# Shaping a minibinder against an M24 peptidase domain

The target is a peptidase M24 domain-containing protein from the Terrabacteria group: MRKNGATGSSFDTIVASGVSSSLPHGVASDKVLEKGDFVTLDFGAYYKGYCSDLTRTVSLGNPRDERLKEIYEIVLESQKHALAHIKPGMSGKEADALSRDLIEAKGYGDHFGHSLGHGIGLAIHEEPRLSKLSEDPLEPGMVVTVEPGIYIPNVGGVRIEDDVVITENGIELLTHSPKELLILE

The starting binder has 70 residues: EEVVTMKSFAKYFLEFLREVVRYNGADKETAKKVYKWAKEFLKKLAKVMGNDDYPENFEKDFDEELEEFD

The two are predicted to dock like this:
């Protein structure tokens, strides 16, 4: 549950590391941080009906499992591909497929168990969804998340999320934190 | 990929959190809570990485960012 309600200032945080990062909505205690783990930093702020949502994944030292770098690269490339091709008129299903097809082609389709994204906004319902179930077209002015992820049980996971506005010709990024894998040493 | 020091990561993390906090115009009270949590998180992270000399100048950077709120 997010902190503070929709009518006030709030700050959401999900810090998931190691095995906990293999859960798309997992919350990790900082007591489980260990060298070799990926850490997913998923932060949102909600103020007077405005939302922000920003996710980055980082590594505490060299990743313990070689699959972690592999899935990072796949998630990053799938996210970049979606950002480059999402445009008005595309259905939520078509947008979802931009990342999902790449992830499936790499053999991780069963490990991407949530929608590519969802609408964010003030008091307005957060349609459209970028999901396999959405036939609704994306229209200019809509604000959505683009957040592919791959989660491997007992190993770890990656999610990379940006907020975008649909423009007349594509999208415009609203979030700009760097997305290259950072390895803390 | 980019290998970063604790100092570089702390700067990255401040800018990451600044984007989250300021993007929707969150108030100073929310920012204070976020930055307090962030400073504690970075201390714990430094211990995990074997860096017992967590540089206090990163805390000053968070404090300066908070002071710039209107």
């Amino acid at each position: 549950m997010r902190k503070n309600g929709a009518t006030g200032s709030s700050f959401d945080t999900i810090v998931a590391s190691g095995v906990s990062s293999s859960l798309p909505h997992g919350v990790a205690s900082d007591k489980v941080l260990e060298k070799g783990d990926f850490v997913t930093l998923d932060f949102g702020a909600y103020y007077k009906g405005y939302c922000s949502d920003l996710t980055r994944t980082v590594s505490l030292g060299n990743p313990r499992d070689e699959r972690l770098k592999e899935i990072y690269e796949i998630v990053l490339e799938s996210q970049k591909h979606a950002l480059a091709h999402i445009k008005p008129g595309m259905s939520g299903k078509e947008a979802d497929a931009l990342s999902r097809d790449l992830i499936e082609a790499k053999g991780y389709g069963d490990h991407f168990g949530h929608s590519l994204g969802h609408g964010i906004g003030l008091a307005i319902h957060e349609e459209p969804r970028l999901s396999k179930l959405s036939e609704d077209p994306l229209e200019p002015g809509m604000v959505v998340t683009v957040e592919p992820g791959i989660y491997i049980p007992n190993v770890g996971g990656v999610r990379i999320e940006d907020d975008v506005v649909i423009t007349e010709n594509g999208i415009e990024l609203l979030t700009h934190s760097p997305k290259e894998l950072l390895i803390l040493e | 990929e980019e290998v970063v020091t604790m100092k570089s990561f702390a700067k990255y993390f401040l800018e990451f959190l600044r984007e989250v906090v300021r993007y929707n115009g969150a108030d100073k009270e929310t920012a204070k809570k976020v930055y307090k949590w962030a400073k504690e998180f970075l201390k714990k992270l430094a211990k995990v990485m074997g860096n017992d000399d967590y540089p206090e100048n990163f805390e000053k950077d968070f404090d300066e960012e908070l002071e710039e709120f209107d």

The binder's opening strand pairs with target residues L181 to E185. Its first helix crosses the target's L41, F43 and L54 toward the loop at L174 to P178, and its second runs from the target's F11 to L60.

Everything said here about binding, structures and outcomes alike, is computed rather than measured. Mutated positions are always the binder's, and the residues they touch are the target's.

## The two helices

The first variant changes V to E at position 3, E to G at 19, Y to F at 23 and W to Y at 37. The valine touches E185, the glutamate hydrogen-bonds to H176 and S177, the tyrosine meets S52, D163 and L174, and the tryptophan covers V15 and F43. The set is predicted to weaken binding greatly. Positions 19 and 37 lose steady contact, 23 keeps only L174, and 3 puts a negative charge beside E185. Lost hydrogen bonds and repulsion may both contribute.

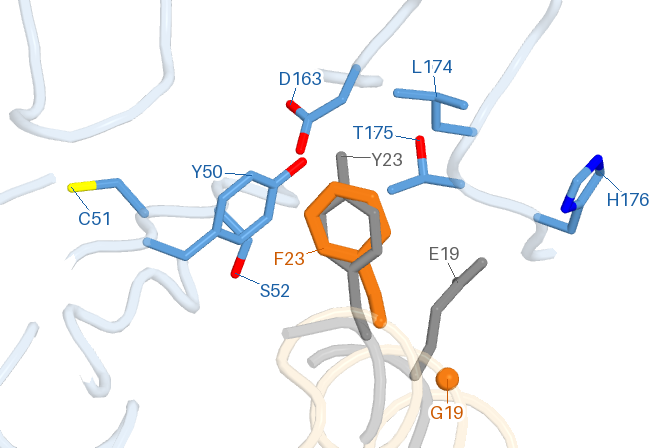
Y to F at 23 and E to G at 19 near target S52, L174 and H176, with old side chains gray, new ones orange and target residues blue. Only one of the repeated predictions is pictured each time, with dashes for its possible hydrogen bonds; some don't hold up in repeat predictions, and the text doesn't count them.

Next come V to I at position 34, which rests on F11, and L to R at 45, which lies against L60 and L184. The calculation strongly disfavors the pair and finds no reliable binding arrangement. A charge forced between two leucines is the likelier culprit, though it is not tested alone.

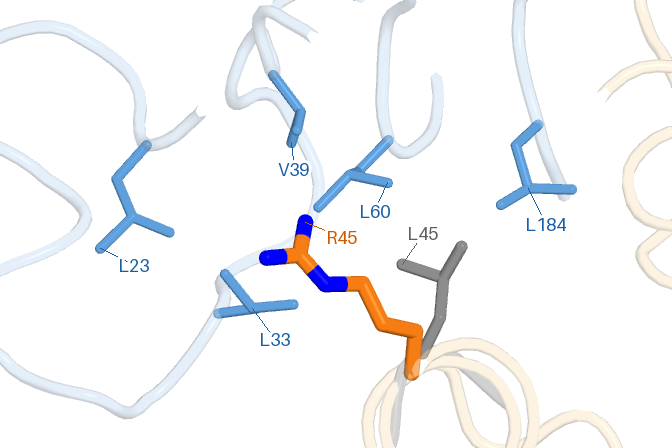
L to R at 45, with target L33, L60 and L184.

Another variant combines Y to F at position 12, F to I at 13, F to M at 16 and V to M at 34. The original residues touch P178 and L182 (12), L41 and F43 (13 and 16), L54 and R56 (16), and F11 (34). The predicted effect is positive, and this becomes the baseline. The phenylalanine at 12 adds R56 and V58, both methionines keep their predecessors' partners, and the isoleucine only grazes L41. Smaller side chains may let the helix settle better, but the credit belongs to the set.

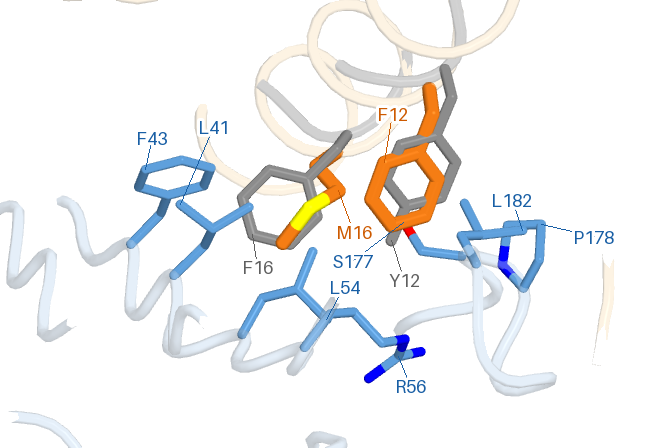
F to M at 16 and Y to F at 12, with target F43, R56 and P178.

N to A at position 24 replaces a residue that touches S52 and hydrogen-bonds to the A45 backbone; W to Q at 37 replaces a ring spanning F11, T13, V15 and F43. Together they are predicted to be harmless, and the baseline stands. The alanine sits against A45 and the glutamine hydrogen-bonds to T13, perhaps offsetting the losses.

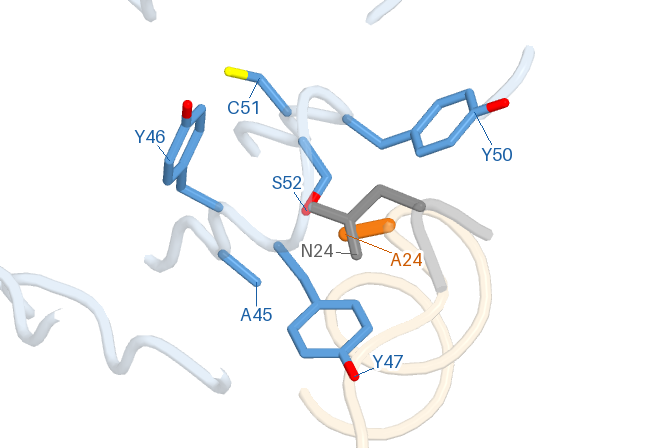
N to A at 24, with target A45 and S52.

## The paired strand and the turn between helices

The next mutations are E to G at position 1, E to R at 2, V to I at 4 and V to F at 48. Position 1 has a salt bridge to K69, 2 and 4 pair with the target strand, and 48 touches L33 and E34. The calculation is essentially indifferent, so none is kept. The K69 bridge goes, the arginine forms one with E180, and the phenylalanine adds K35. Backbone pairing survives, which probably explains the tolerance.

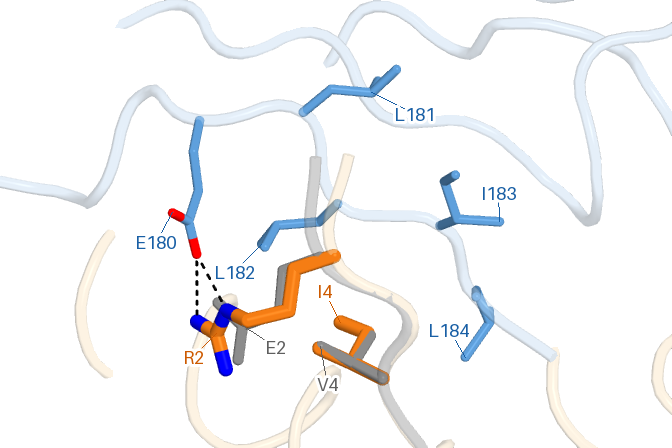
E to R at 2 and V to I at 4, along target E180 to L184.

V to I at position 3, beside E185, comes with D to M at 27, a hydrogen-bond partner of S9. The predicted effect is neutral, and the baseline stays. The isoleucine retains E185 while the methionine turns to Y47, apparently an even trade.

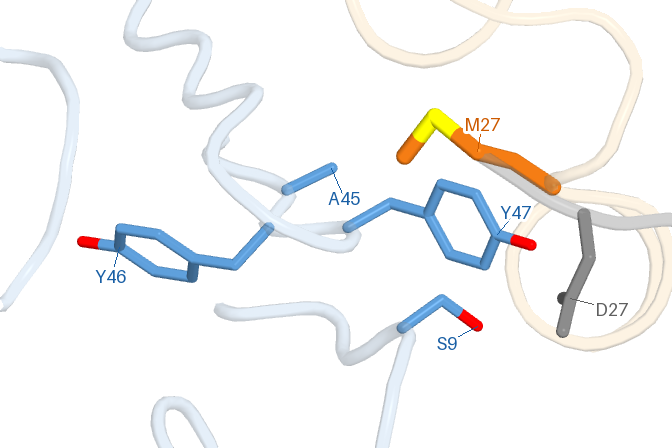
D to M at 27, with target S9 and Y47.

Y to N at position 23 removes the ring against S52, D163 and L174, while N to A at 24 again removes the hydrogen bond to A45. This pair is predicted to strengthen binding and is carried forward. The asparagine hydrogen-bonds to the L174 backbone, the alanine meets A45, and the binder's E19 gains a hydrogen bond to H176. A short polar group may suit this loop edge. The alanine's earlier neutral showing points toward 23, although neither mutation is isolated.

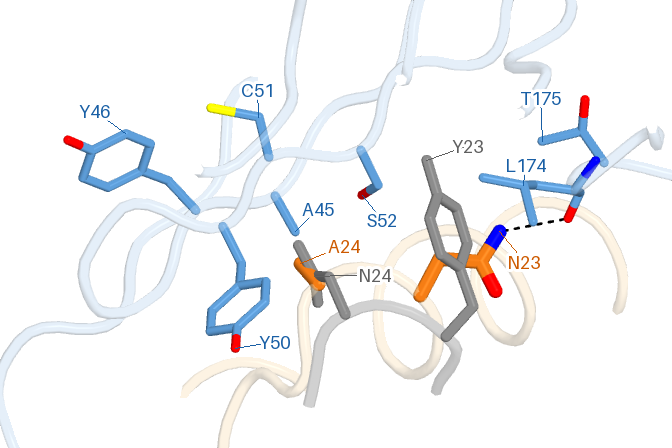
N to A at 24 and Y to N at 23, with target A45, S52 and L174.

## The hydrophobic face and its rim

Four mutations follow: F to D at position 12, D to H at 27, W to L at 37 and M to F at 49. The outgoing residues contact, respectively, the patch from R56 to L182; S9; T13, V15 and F43; and K35, L60, L184 and E185. The combination is expected to hurt badly. Position 49 keeps its partners, but 27 and 37 disengage, the aspartate hardly reaches L182, and the binder's E19 loses its bonds to S177. Since other replacements at 27 and 37 are tolerated, suspicion falls on the charge at the largely nonpolar site around 12.

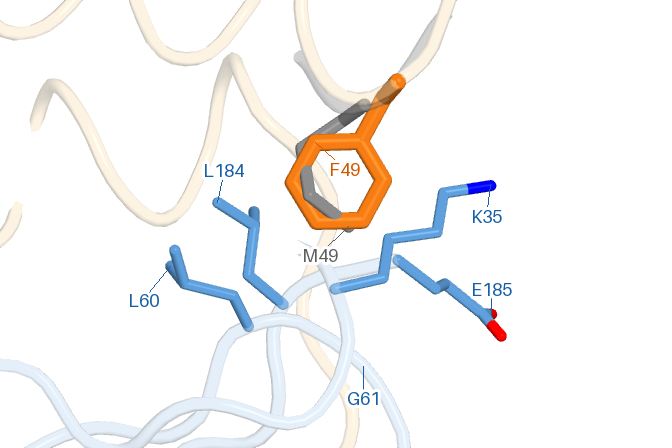
M to F at 49, with target K35, L60 and L184.

V to H at position 3, next to E185, is paired with W to Q at 37, over T13, V15 and F43. Predicted binding hardly moves, and neither is adopted. The histidine hydrogen-bonds to E185, while the glutamine merely brushes F11 and T13. The tryptophan's broad contact seems less important than it looks.

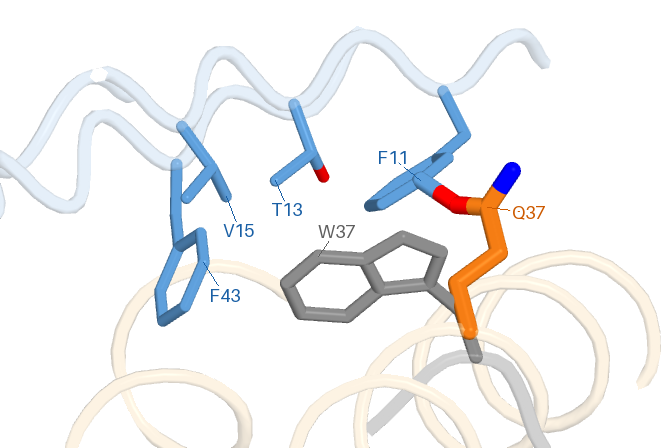
W to Q at 37, with target F11, T13, V15 and F43.

T to H at position 30 alters a residue that hydrogen-bonds to S9 and touches S10 and F11; N to K at 51 alters one with no stable contact. The calculation has no real preference, leaving the baseline in place. The histidine leans on S9 and the lysine skims E185. The binder's D27 switches its hydrogen bond from S9 to Y47, suggesting an adaptable rim.

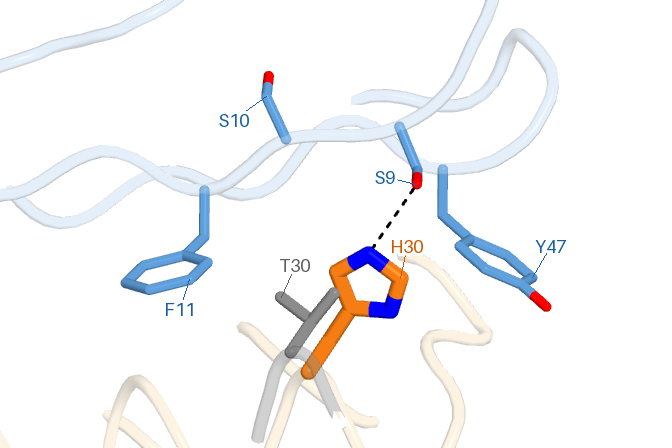
T to H at 30, with target S9, F11 and Y47.

Then come E to T at position 1, M to V at 6, F to H at 12 and T to S at 30. These residues hold, in turn, K69, L184, the patch from R56 to L182, and S9 to F11. The predicted effect is negative. The salt bridge disappears, 6 and 30 make only glancing contact, and the histidine keeps just L182. Thinner packing at several sites is a plausible cause.

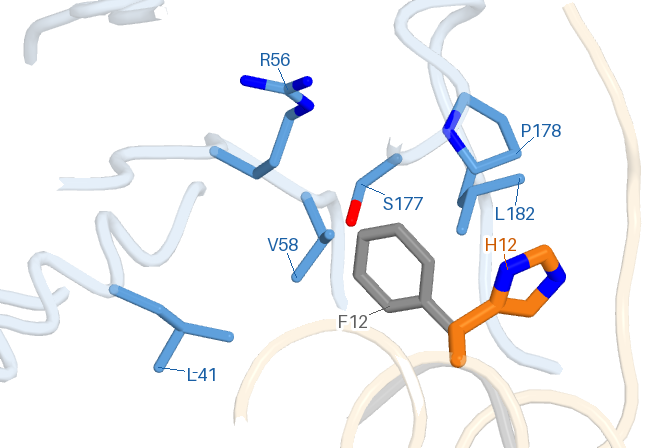
F to H at 12, with target R56, V58, P178 and L182.

## Along the first helix and its flanks

One variant makes E to V at position 2, T to L at 5, M to Y at 16 and A to W at 26. Position 2 pairs with L181 and I183, and 16 lies on F43, L54 and R56. Position 5 grazes L184, and 26 grazes S9, A45 and Y47. It is predicted to be very harmful, with no dependable placement on the target. Crowding by tyrosine or tryptophan is possible, but there are no contacts to confirm it.

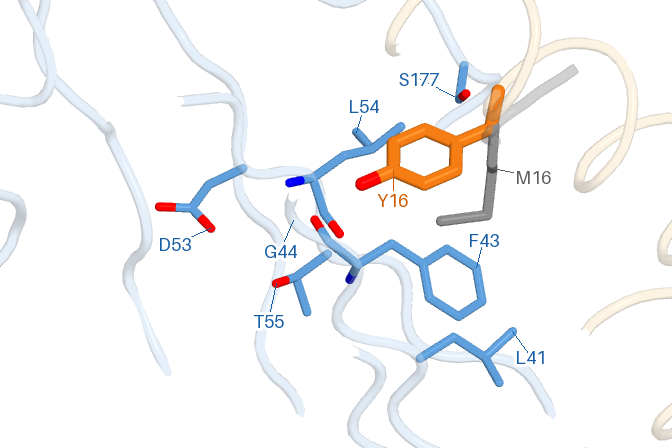
M to Y at 16, overlaid on the earlier design's pose, with target L41, F43 and L54.

E to Q at position 1 uncharges the partner of K69, and A to L at 26 enlarges that light contact near A45. The pair is expected neither to help nor to hurt, and is dropped. The glutamine hydrogen-bonds to K69 and the leucine rests on A45, so the salt bridge looks dispensable.

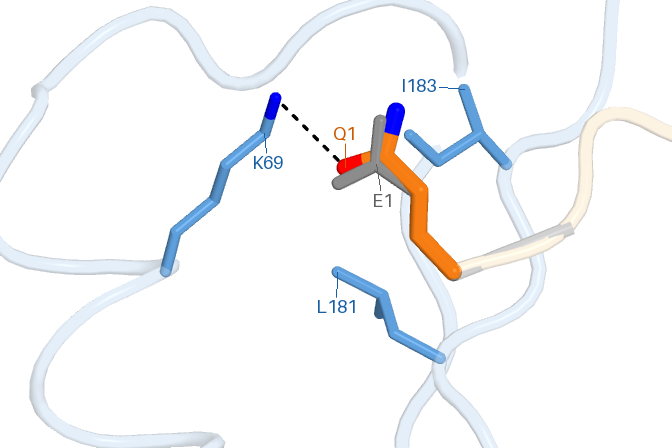
E to Q at 1, with target K69, L181 and I183.

The next set is L to D at position 17, E to Y at 19, T to N at 30 and M to Y at 49. The old side chains engage F43, the loop from T175 to S177, S9 to F11, and the L60 and L184 patch, respectively. Binding is predicted to weaken sharply, and no trustworthy complex emerges. A carboxylate against F43 and the loss of the glutamate's hydrogen bonds are both reasonable suspects.

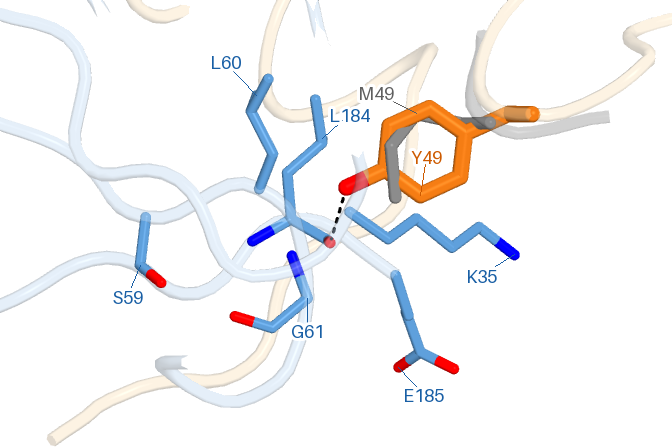
M to Y at 49, with target K35, L60 and L184.

F to L at position 9 and F to Y at 12, both touching V58, join N to Q at 23, bonded to L174, and G to A at 25, barely reaching Y47. The set is predicted to be harmless but is not kept. V58 slips from both 9 and 12, while the tyrosine hydrogen-bonds to the P178 backbone and the glutamine to D163, perhaps in compensation.

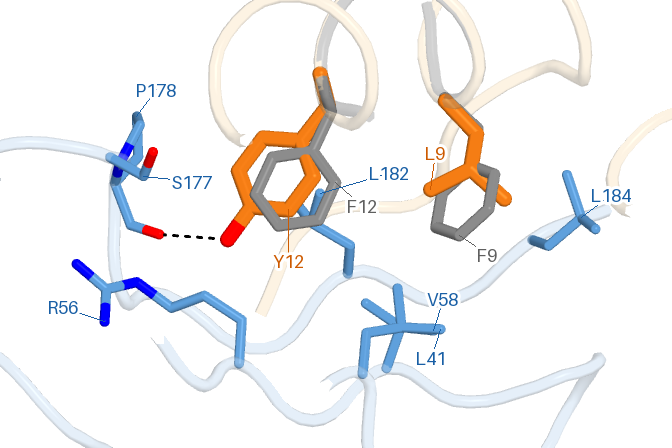
F to Y at 12 and F to L at 9, with target V58, P178 and L184.

W to Q at position 37, covering T13, V15 and F43, is also combined with N to K at 51, which has no steady partner. The calculation finds little difference, and the baseline holds. The glutamine only skims T13 and the lysine E185, while the binder's I13 reaches L41 and F43, possibly making up some packing.

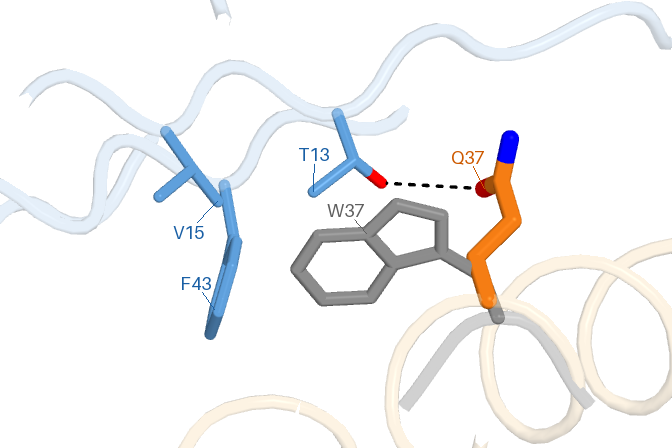
W to Q at 37, with target T13, V15 and F43.

## The whole interface

The best design carries Y to F at position 12, F to I at 13, F to M at 16, Y to N at 23, N to A at 24 and V to M at 34. It is favored over the start, with a confidently modelled interface: EEVVTMKSFAKFILEMLREVVRNAGADKETAKKMYKWAKEFLKKLAKVMGNDDYPENFEKDFDEELEEFD

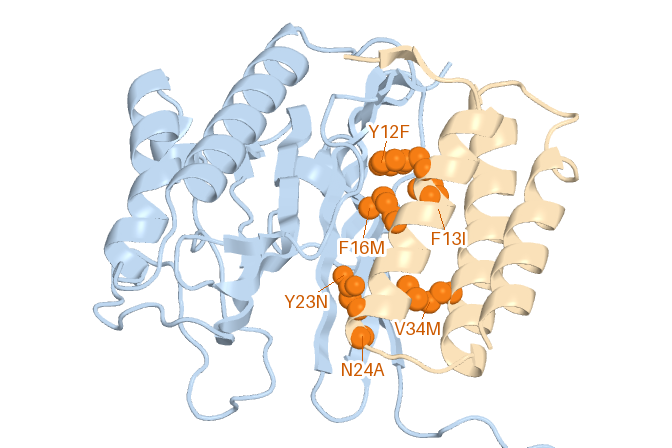
The final complex, target pale blue and binder pale orange, with side chains that differ from the start as orange spheres.

The predictions favor a binder whose positions 2 and 4 pair by backbone with the target's L181 to E185, beside a nonpolar face. That face has phenylalanine or tyrosine at 12, methionine at 16 and leucine at 17 over the target's F43, and leucine at 45 and methionine at 49 against its L60 and L184. At the target's L174 to S177 loop, they favor hydrogen bonding from glutamate at 19 and a side-chain amide at 23, with alanine next door at 24.

Positions 1, 27, 37, 48 and 51 accept some substitutions with little predicted change. The features to avoid, all inferred from combined mutations, are charges at 12, 17 or 45, an acid at 3 facing the target's E185, and loss of the glutamate at 19.